Student: What chemical problem does this site on the bacterial DUF7662 domain-containing protein pose?

Tutor: It mixes aromatic rings with lysines, arginines and exposed backbone. A binder must cover the greasy parts while compensating polar groups for the water they lose. Every structure and outcome here is computed, not measured.

Student: The target is MESITIELSDNELEQLDEEFPEGQSSGVIGKRAERIVEIYLRQEYPGCEVTRLAAGADLSVRVPGGEEFLVEVKGAASSRIEWGQLKVSSQSSYNSLSEEGTPIYRVCSVFDANPRLYVLRFGEDFRLEAEPRWAVKPEKSELVELDEAYGEPGPATKRVRTSKYAALRDFLERQTSADVTIRFDQFPELVGIDLPRSAFEYQAYWANQKDTINRPWAKAWREAGFAVRQFKLGQDGWVQFRRE

The starting minibinder, our first incumbent, is SFLAEADWLSDDVYRLIMERFMELGARYEAELQALAEEGDDDGIDELDREFDEEADELFDELEARLRAAQ

Modelled complex:
């Protein structure tokens, strides 16, 4: 497994921080990692052409003198590879990695001035496995009938599934009161999400610390304009949000 | 302020846990965006489960370190 420390100039780091700032969620890490790989490739192969691809691999690289190859890019804020985070979601990416031998360029410490690049190759450094899933389903079907008491949602055939934390944000955005109190046992019915065990057990889950940007549950209530005011832990717990 | 309990937590423990939550949250957002763009609802369900399990483990570690600091 090959490992390289990429040295970014002050100007390069400043441009990355301007275009792809830490604390922005939706795809920033991936886009920043791709730019870092472009910078590295130009350091390693002066005069190379780097082209972003729409499908399969992420980048195509053409080196002066004829060499041409593909690269898949995976970024991380962590300094470690974090193997459990490496997922392949498309058939074209799976085929590129497994059949065409496209390497993964794993860019760790993506927000640092000296990110670490790992070059990972199928069959040498990693294998691809389908992940089996087991869903826990309720034995009772009566919950469907309760939805009629609150009115039916709009046509589901045109909606893309969103994260459970987007459901919390959307719920809070619809509220008109300055204070919103929700029992933990009401979250599935009213908000449409299941709270994790930690929400019942740990006060730190509900903390309003200013640097909550990468805690998606806290990001959800802050984006809706709320802060946690009070809460009670336990199975009979509840949380009160206050609009700010 | 709700920060009173954080005042007695050692800087190293606090920084470690917050760095791990930042990493976990960033990975979740990146994977969620990719899965949502492909319409992979089963993948989103699995991601949510994996995230909850990892976050639960980080909270367990934080609580254990807080107890050890007493």
């Amino acid at each position: 497994m090959e490992s390289i420390t990429i040295e970014l100039s002050d100007n390069e780091l400043e441009q990355l921080d301007e275009e792809f700032p830490e604390g922005q969620s939706s795809g920033v890490i991936g886009k920043r990692a791709e730019r870092i790989v472009e910078i590295y490739l130009r350091q390693e192969y002066p005069g190379c052409e780097v082209t972003r691809l729409a499908a399969g691999a992420d980048l195509s690289v053409r080196v002066p003198g004829g060499e041409e190859f593909l690269v898949e890019v995976k970024g991380a804020a962590s300094s470690r590879i974090e193997w459990g985070q490496l997922k392949v979601s498309s058939q074209s990416s799976y085929n590129s990695l497994s059949e065409e031998g496209t390497p993964i360029y794993r860019v760790c410490s993506v927000f640092d001035a000296n990110p670490r690049l790992y070059v990972l190759r199928f069959g040498e450094d990693f294998r691809l496995e389908a992940e089996p899933r087991w869903a826990v389903k309720p034995e009772k079907s009566e919950l469907v009938e309760l939805d009629e008491a609150y009115g039916e949602p709009g046509p589901a055939t045109k909606r893309v599934r969103t994260s459970k934390y987007a459901a919390l944000r959307d719920f809070l955005e619809r509220q008109t009161s300055a204070d919103v109190t929700i029992r933990f046992d009401q979250f599935p019915e009213l908000v449409g999400i299941d709270l994790p065990r930690s929400a019942f057990e740990y006060q730190a889950y509900w903390a309003n610390q200013k640097d909550t940007i990468n805690r998606p549950w806290a990001k959800a209530w802050r984006e809706a304009g709320f802060a946690v005011r009070q809460f009670k832990l336990g199975q009979d717990g509840w949380v009160q949000f206050r609009r700010e | 302020s709700f920060l009173a309990e954080a005042d007695w937590l050692s800087d190293d423990v606090y920084r470690l846990i917050m760095e791990r939550f930042m990493e976990l949250g960033a990975r979740y957002e990146a994977e969620l965006q990719a899965l949502a763009e492909e319409g992979d609802d089963d993948g989103i369900d699995e991601l949510d489960r994996e995230f909850d399990e990892e976050a639960d483990e980080l909270f367990d570690e934080l609580e254990a370190r807080l107890r050890a600091a007493q």

How does predicted binding shift with Asp52Val and Asp60Asn, in the binder's second helix?

Tutor: Downward. Asp52 pairs with target Lys164 and hydrogen-bonds to Tyr165, while Asp60 engages target Arg197 and Tyr202. The variant has no reliable pose. Losing both salt bridges is a plausible cause, though their shares are inseparable.

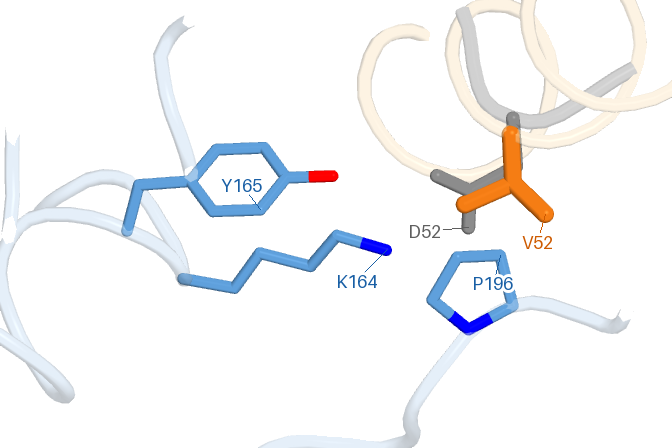
Asp52Val near target Lys164, Tyr165 and Pro196, with the old side chain gray, the new one orange and target residues blue. These views use one predicted model apiece and draw its polar contacts as dashes; the discussion ignores those that don't recur across predictions.

Student: Do Glu29Ala in the first helix and Asp42Met in the second tighten or loosen the modelled complex?

Tutor: Neither, appreciably, so the incumbent stays. Glu29 only grazes target Pro216 and Lys219; in a shifted pose, alanine grazes Tyr150. Position 42 has no steady partner either way, so little seems at stake.

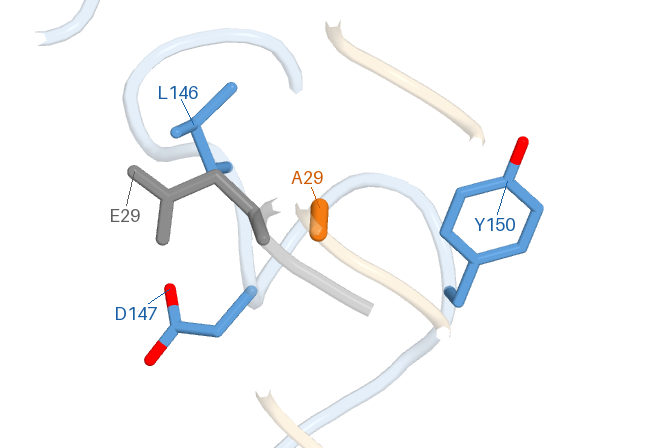
Glu29Ala with target Leu146, Asp147 and Tyr150.

Student: Is predicted binding lower or higher after Gln33Ala and Ala36Gln, in the first helix?

Tutor: Higher, and both carry forward. Position 33 makes no lasting contact before or after. Ala36 hardly reaches target Arg161, whereas glutamine hydrogen-bonds to its backbone and lies against Val160. That longer polar reach probably helps, but the pose also moves, bringing binder Trp8 onto target Ala204.

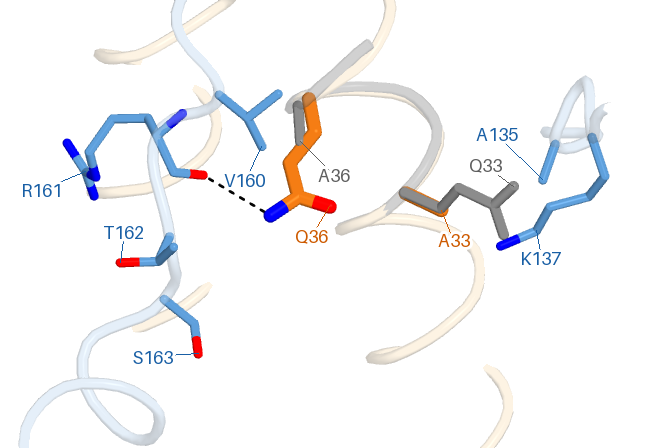
Ala36Gln and Gln33Ala near target Val160, Arg161, Thr162 and Ser163.

Student: How does predicted binding respond to Phe21Trp and Asp56Asn, one in each helix?

Tutor: It falls. The larger ring at 21 trades target Asn214 for Arg215 and Trp217, and binder Trp8 leaves target Ala204. Asn56 keeps aspartate's hydrogen bonds to target Ser198 but offers no charge beside Arg197. Either bulk or lost attraction could be responsible.

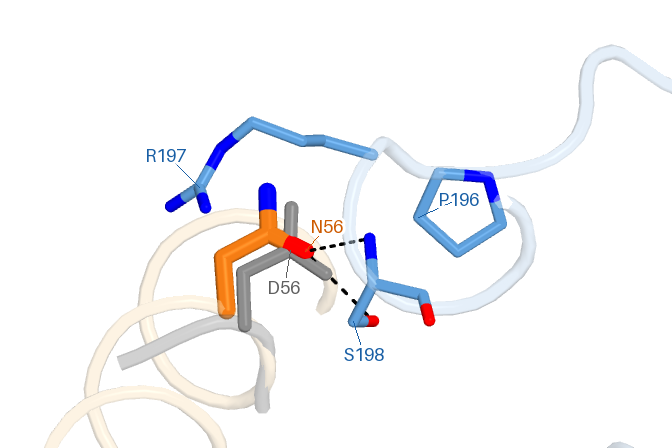
Asp56Asn with target Pro196, Arg197 and Ser198.

Student: In the model, do Glu29Val and Phe59Leu, again one per helix, tighten or loosen the complex?

Tutor: They loosen it greatly, leaving no trustworthy pose. In this incumbent, Glu29 forms a salt bridge with target Lys219, and Phe59 nestles among target Ser198, Tyr202, Ala204, Tyr205 and Trp217. Leucine probably fills that aromatic hollow poorly, although valine's lack of charge may contribute.

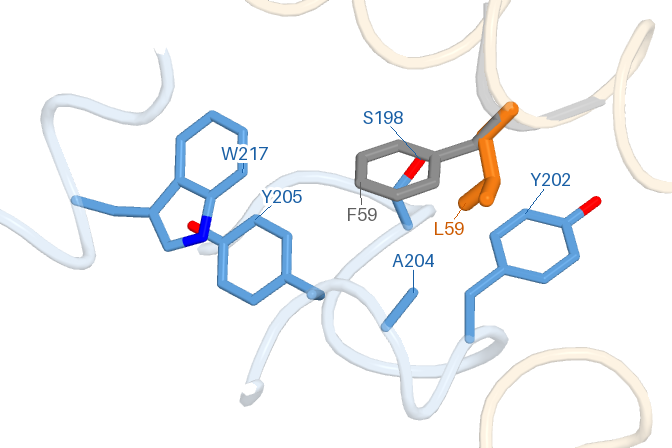
Phe59Leu with target Ser198, Tyr202, Ala204, Tyr205 and Trp217.

Student: Is computed binding lower or higher with Ala6Tyr in the N-terminal loop and Phe21Met in the first helix?

Tutor: Higher, making this the incumbent. The local contacts don't explain why: Tyr6 merely brushes target Gln203 and Gln209, where Ala6 has a backbone hydrogen bond to Gln209, and Met21 touches target Asn214 as phenylalanine does. The shifted pose may matter more. It pairs binder Arg67 with target Asp58, links binder Glu63 to target Ser89 and separates binder Asp60 from the target's like-charged Glu201.

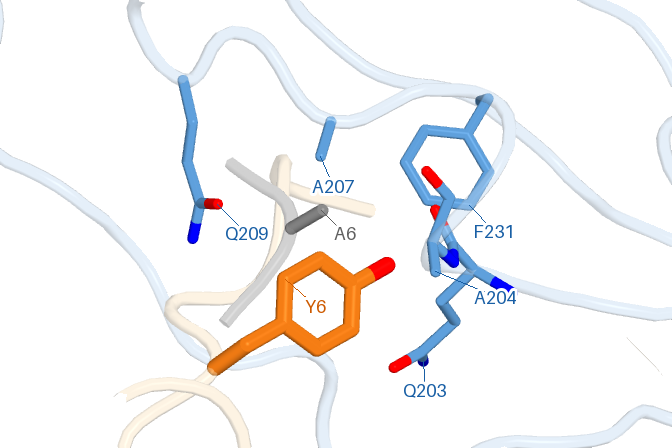
Ala6Tyr near target Gln203, Ala204 and Gln209.

Student: Which way does predicted binding move with Ser1Gln at the N-terminus and Gly25Val in the first helix?

Tutor: Upward, and both are kept. Ser1 skims the target, while glutamine hydrogen-bonds to its Gln230 and rests on Trp238. Gly25 has no steady contact, while valine supplies a nonpolar surface against target Asn214 and Pro216. Binder Phe2 also gains target Ala130. Both mutations plausibly help.

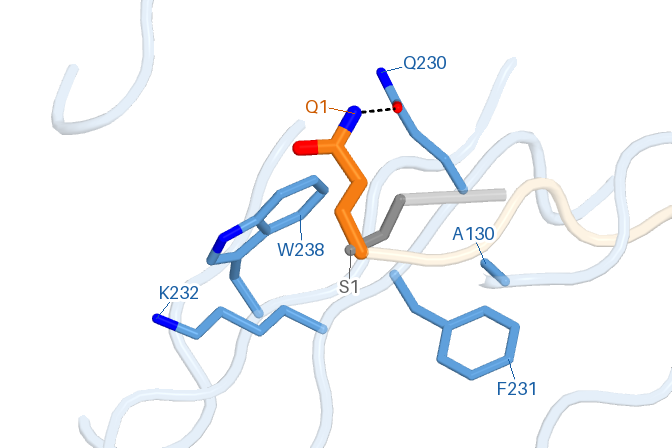
Ser1Gln near target Gln230, Phe231 and Trp238.

Student: Do Leu47Asn and Asp52Glu, in the second helix, tighten or loosen the computed complex?

Tutor: Neither; it is essentially unchanged, and we keep the incumbent. Position 47 stays off the interface. Glu52 preserves aspartate's bonds to target Lys164 and Tyr165, suggesting that this spot accepts an acid of either length.

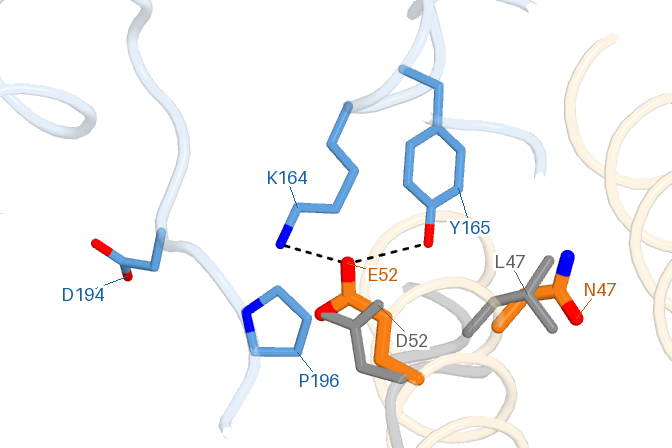
Asp52Glu and Leu47Asn, with target Lys164, Tyr165 and Pro196.

Student: Is predicted binding lower or higher after Phe2Asn and Ala4Val, in the N-terminal loop?

Tutor: Far lower. Phe2 lies against target Ala130, Gln203, Phe231 and Leu233, and Ala4 against Val228 and Phe231. Their backbones hydrogen-bond to target Phe231 and Arg229, like an added strand. Asn2 only grazes Arg229, Val4 has no steady contact, and binder Gln1 loses its partners. Asparagine may be too polar, or valine too bulky.

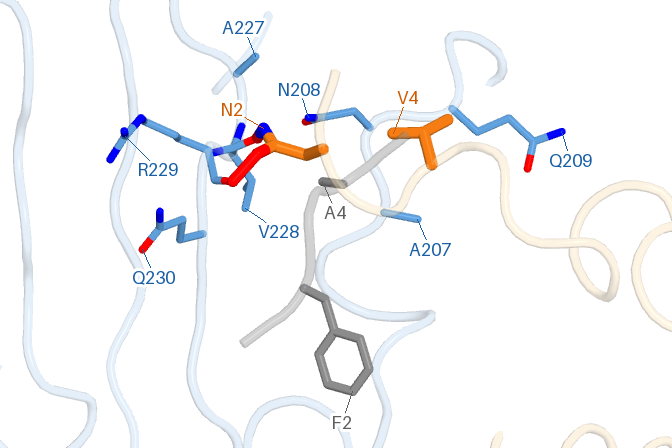
Phe2Asn and Ala4Val near target Val228, Arg229 and Gln230.

Student: What happens to predicted binding with Phe2His and Asp7Glu, in the same loop?

Tutor: It drops sharply. His2 retains the backbone bond and packing with target Phe231 but loses Ala130, Gln203 and Leu233. Position 7 goes from brushing target Gln209 to no lasting contact. A smaller, more polar ring probably suits this patch less, though the pose changes too.

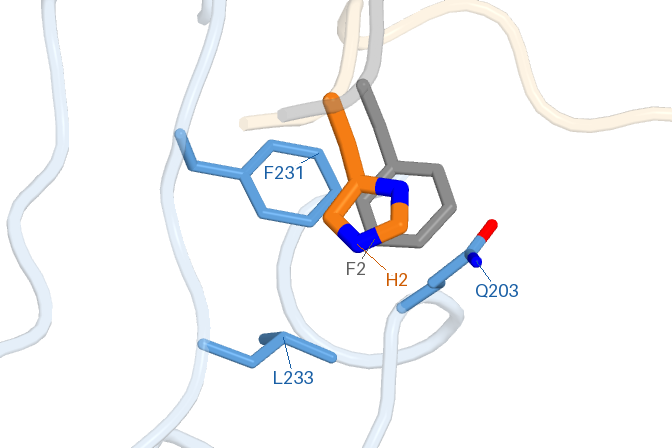
Phe2His with target Gln203, Phe231 and Leu233.

Student: Do Phe2Tyr in that loop and Asp56Glu in the second helix tighten or loosen the modelled complex?

Tutor: They loosen it considerably. Tyr2 keeps phenylalanine's partners except target Ala130, but binder Ala4 slips off target Phe231. Glu56 gains a salt bridge with target Arg197 while surrendering aspartate's hydrogen bonds to Ser198. Either the added hydroxyl or the longer acid could disturb the fit, so a new salt bridge guarantees nothing.

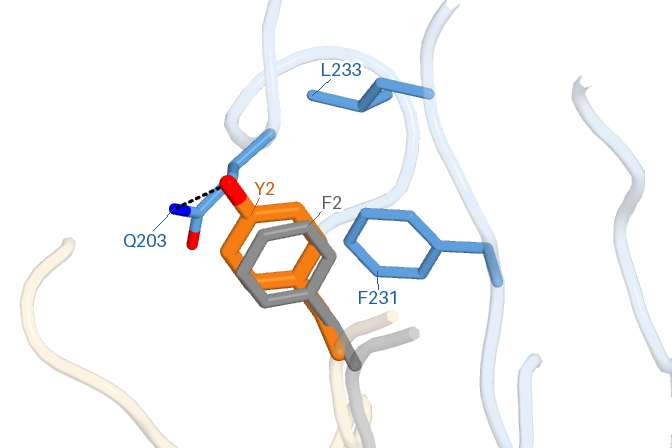
Phe2Tyr with target Gln203, Phe231 and Leu233.

Student: Is computed binding lower or higher after the loop mutations Ala4Gly and Glu5Lys?

Tutor: Much lower. Gly4 loses alanine's packing and its backbone bond to target Arg229, barely reaching Gln209, and binder Gln1 comes away as well. Glu5 lightly touches target Arg133, whereas lysine finds no steady partner. Glycine's flexibility and missing methyl may unsettle the loop, and the charge reversal could add repulsion.

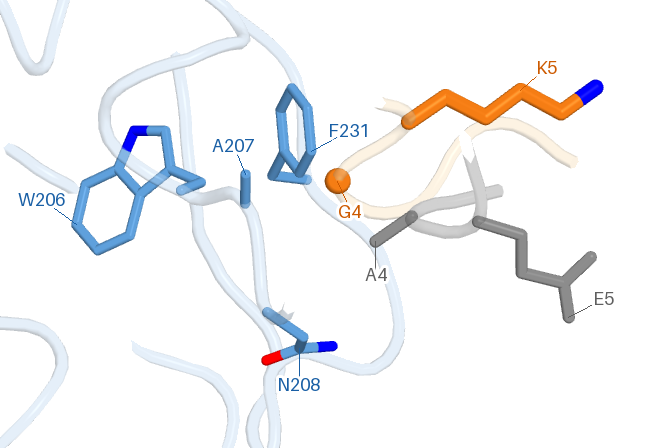
Ala4Gly and Glu5Lys near target Trp206, Ala207, Asn208 and Phe231.

Student: How does predicted binding shift with Phe2Ile in the loop and Asp48Glu in the second helix?

Tutor: Downward. Ile2 exchanges phenylalanine's contacts for target Gln230, and binder Ala4 loses its hold. Glu48 still touches target Lys164 and adds a hydrogen bond to its backbone, so the loop is the likelier cause. Hydrophobicity without the flat ring seems insufficient. Here, as in the other position 2 variants, binder Asp60 also moves back toward target Glu201.

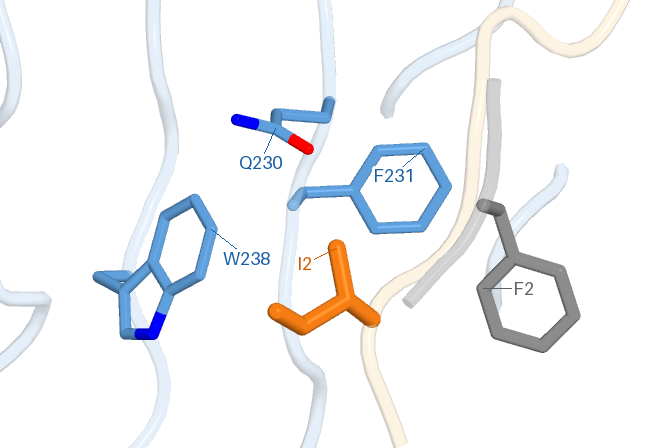
Phe2Ile with target Gln230, Phe231 and Trp238.

Student: In the model, do Ile44Gln and Asp60Leu, in the second helix, tighten or loosen the complex?

Tutor: They loosen it markedly. Gln44 rests on target Arg161 as isoleucine does. Leu60, however, cannot reproduce aspartate's salt bridge to target Arg197 or hydrogen bond to Tyr202, and only skims that tyrosine. This echoes the variant containing Asp60Asn and suggests that the charge matters, though neither isolates it.

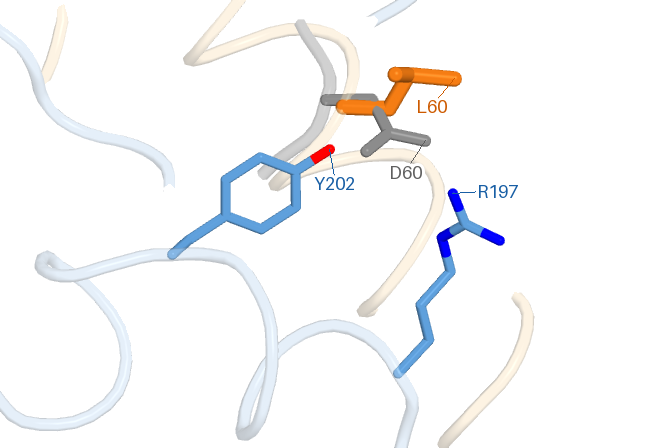
Asp60Leu with target Arg197 and Tyr202.

Student: Is predicted binding lower or higher with Val25Arg in the first helix and Leu66Thr in the second?

Tutor: Far lower, with no dependable pose. Val25 sits against target Asn214 and Pro216, whereas Leu66 hardly touches target Ser89. A long, charged arginine may not fit that spot, particularly with target Lys219 nearby, but threonine could also weaken its own helix.

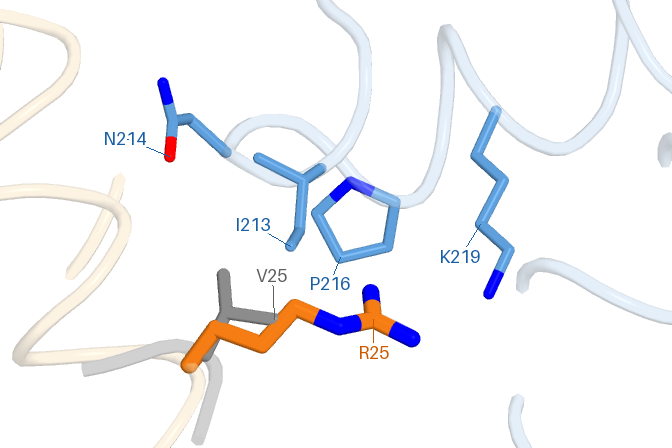
Val25Arg with target Ile213, Asn214, Pro216 and Lys219.

Student: Which design is best overall?

Tutor: The one carrying Ser1Gln, Ala6Tyr, Phe21Met, Gly25Val, Gln33Ala and Ala36Gln. It is predicted to bind far better than the start, with a confidently modelled interface.

Its sequence is QFLAEYDWLSDDVYRLIMERMMELVARYEAELAALQEEGDDDGIDELDREFDEEADELFDELEARLRAAQ

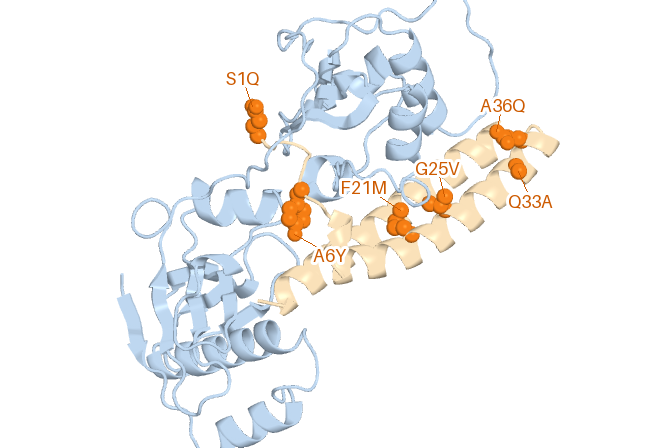
The final complex, with the target pale blue, the binder pale orange and side chains that differ from the start as orange spheres.

Student: So what does this target want from a binder?

Tutor: Mutations come in pairs here, so individual preferences are inferences. The predictions favor an N-terminal loop bonded along target Arg229 to Phe231, with glutamine at binder position 1, phenylalanine at 2 and a small alanine at 4. On the first helix, they favor methionine at 21, compact nonpolar valine at 25 against target Pro216, and glutamine at 36 reaching the backbone of target Arg161.

On the second helix, they favor binder Phe51 and Phe59 against the target's aromatic rings, bordered by acids: aspartate or glutamate at 52 for target Lys164 and Tyr165, and aspartate at 56 and 60 for target Ser198, Arg197 and Tyr202. Binder Glu63 and Arg67 extend the polar contacts. The predictions argue against neutralizing those acids, replacing Phe2, Ala4 or Phe59, putting tryptophan at 21 or arginine at 25, and letting binder Asp60 approach target Glu201.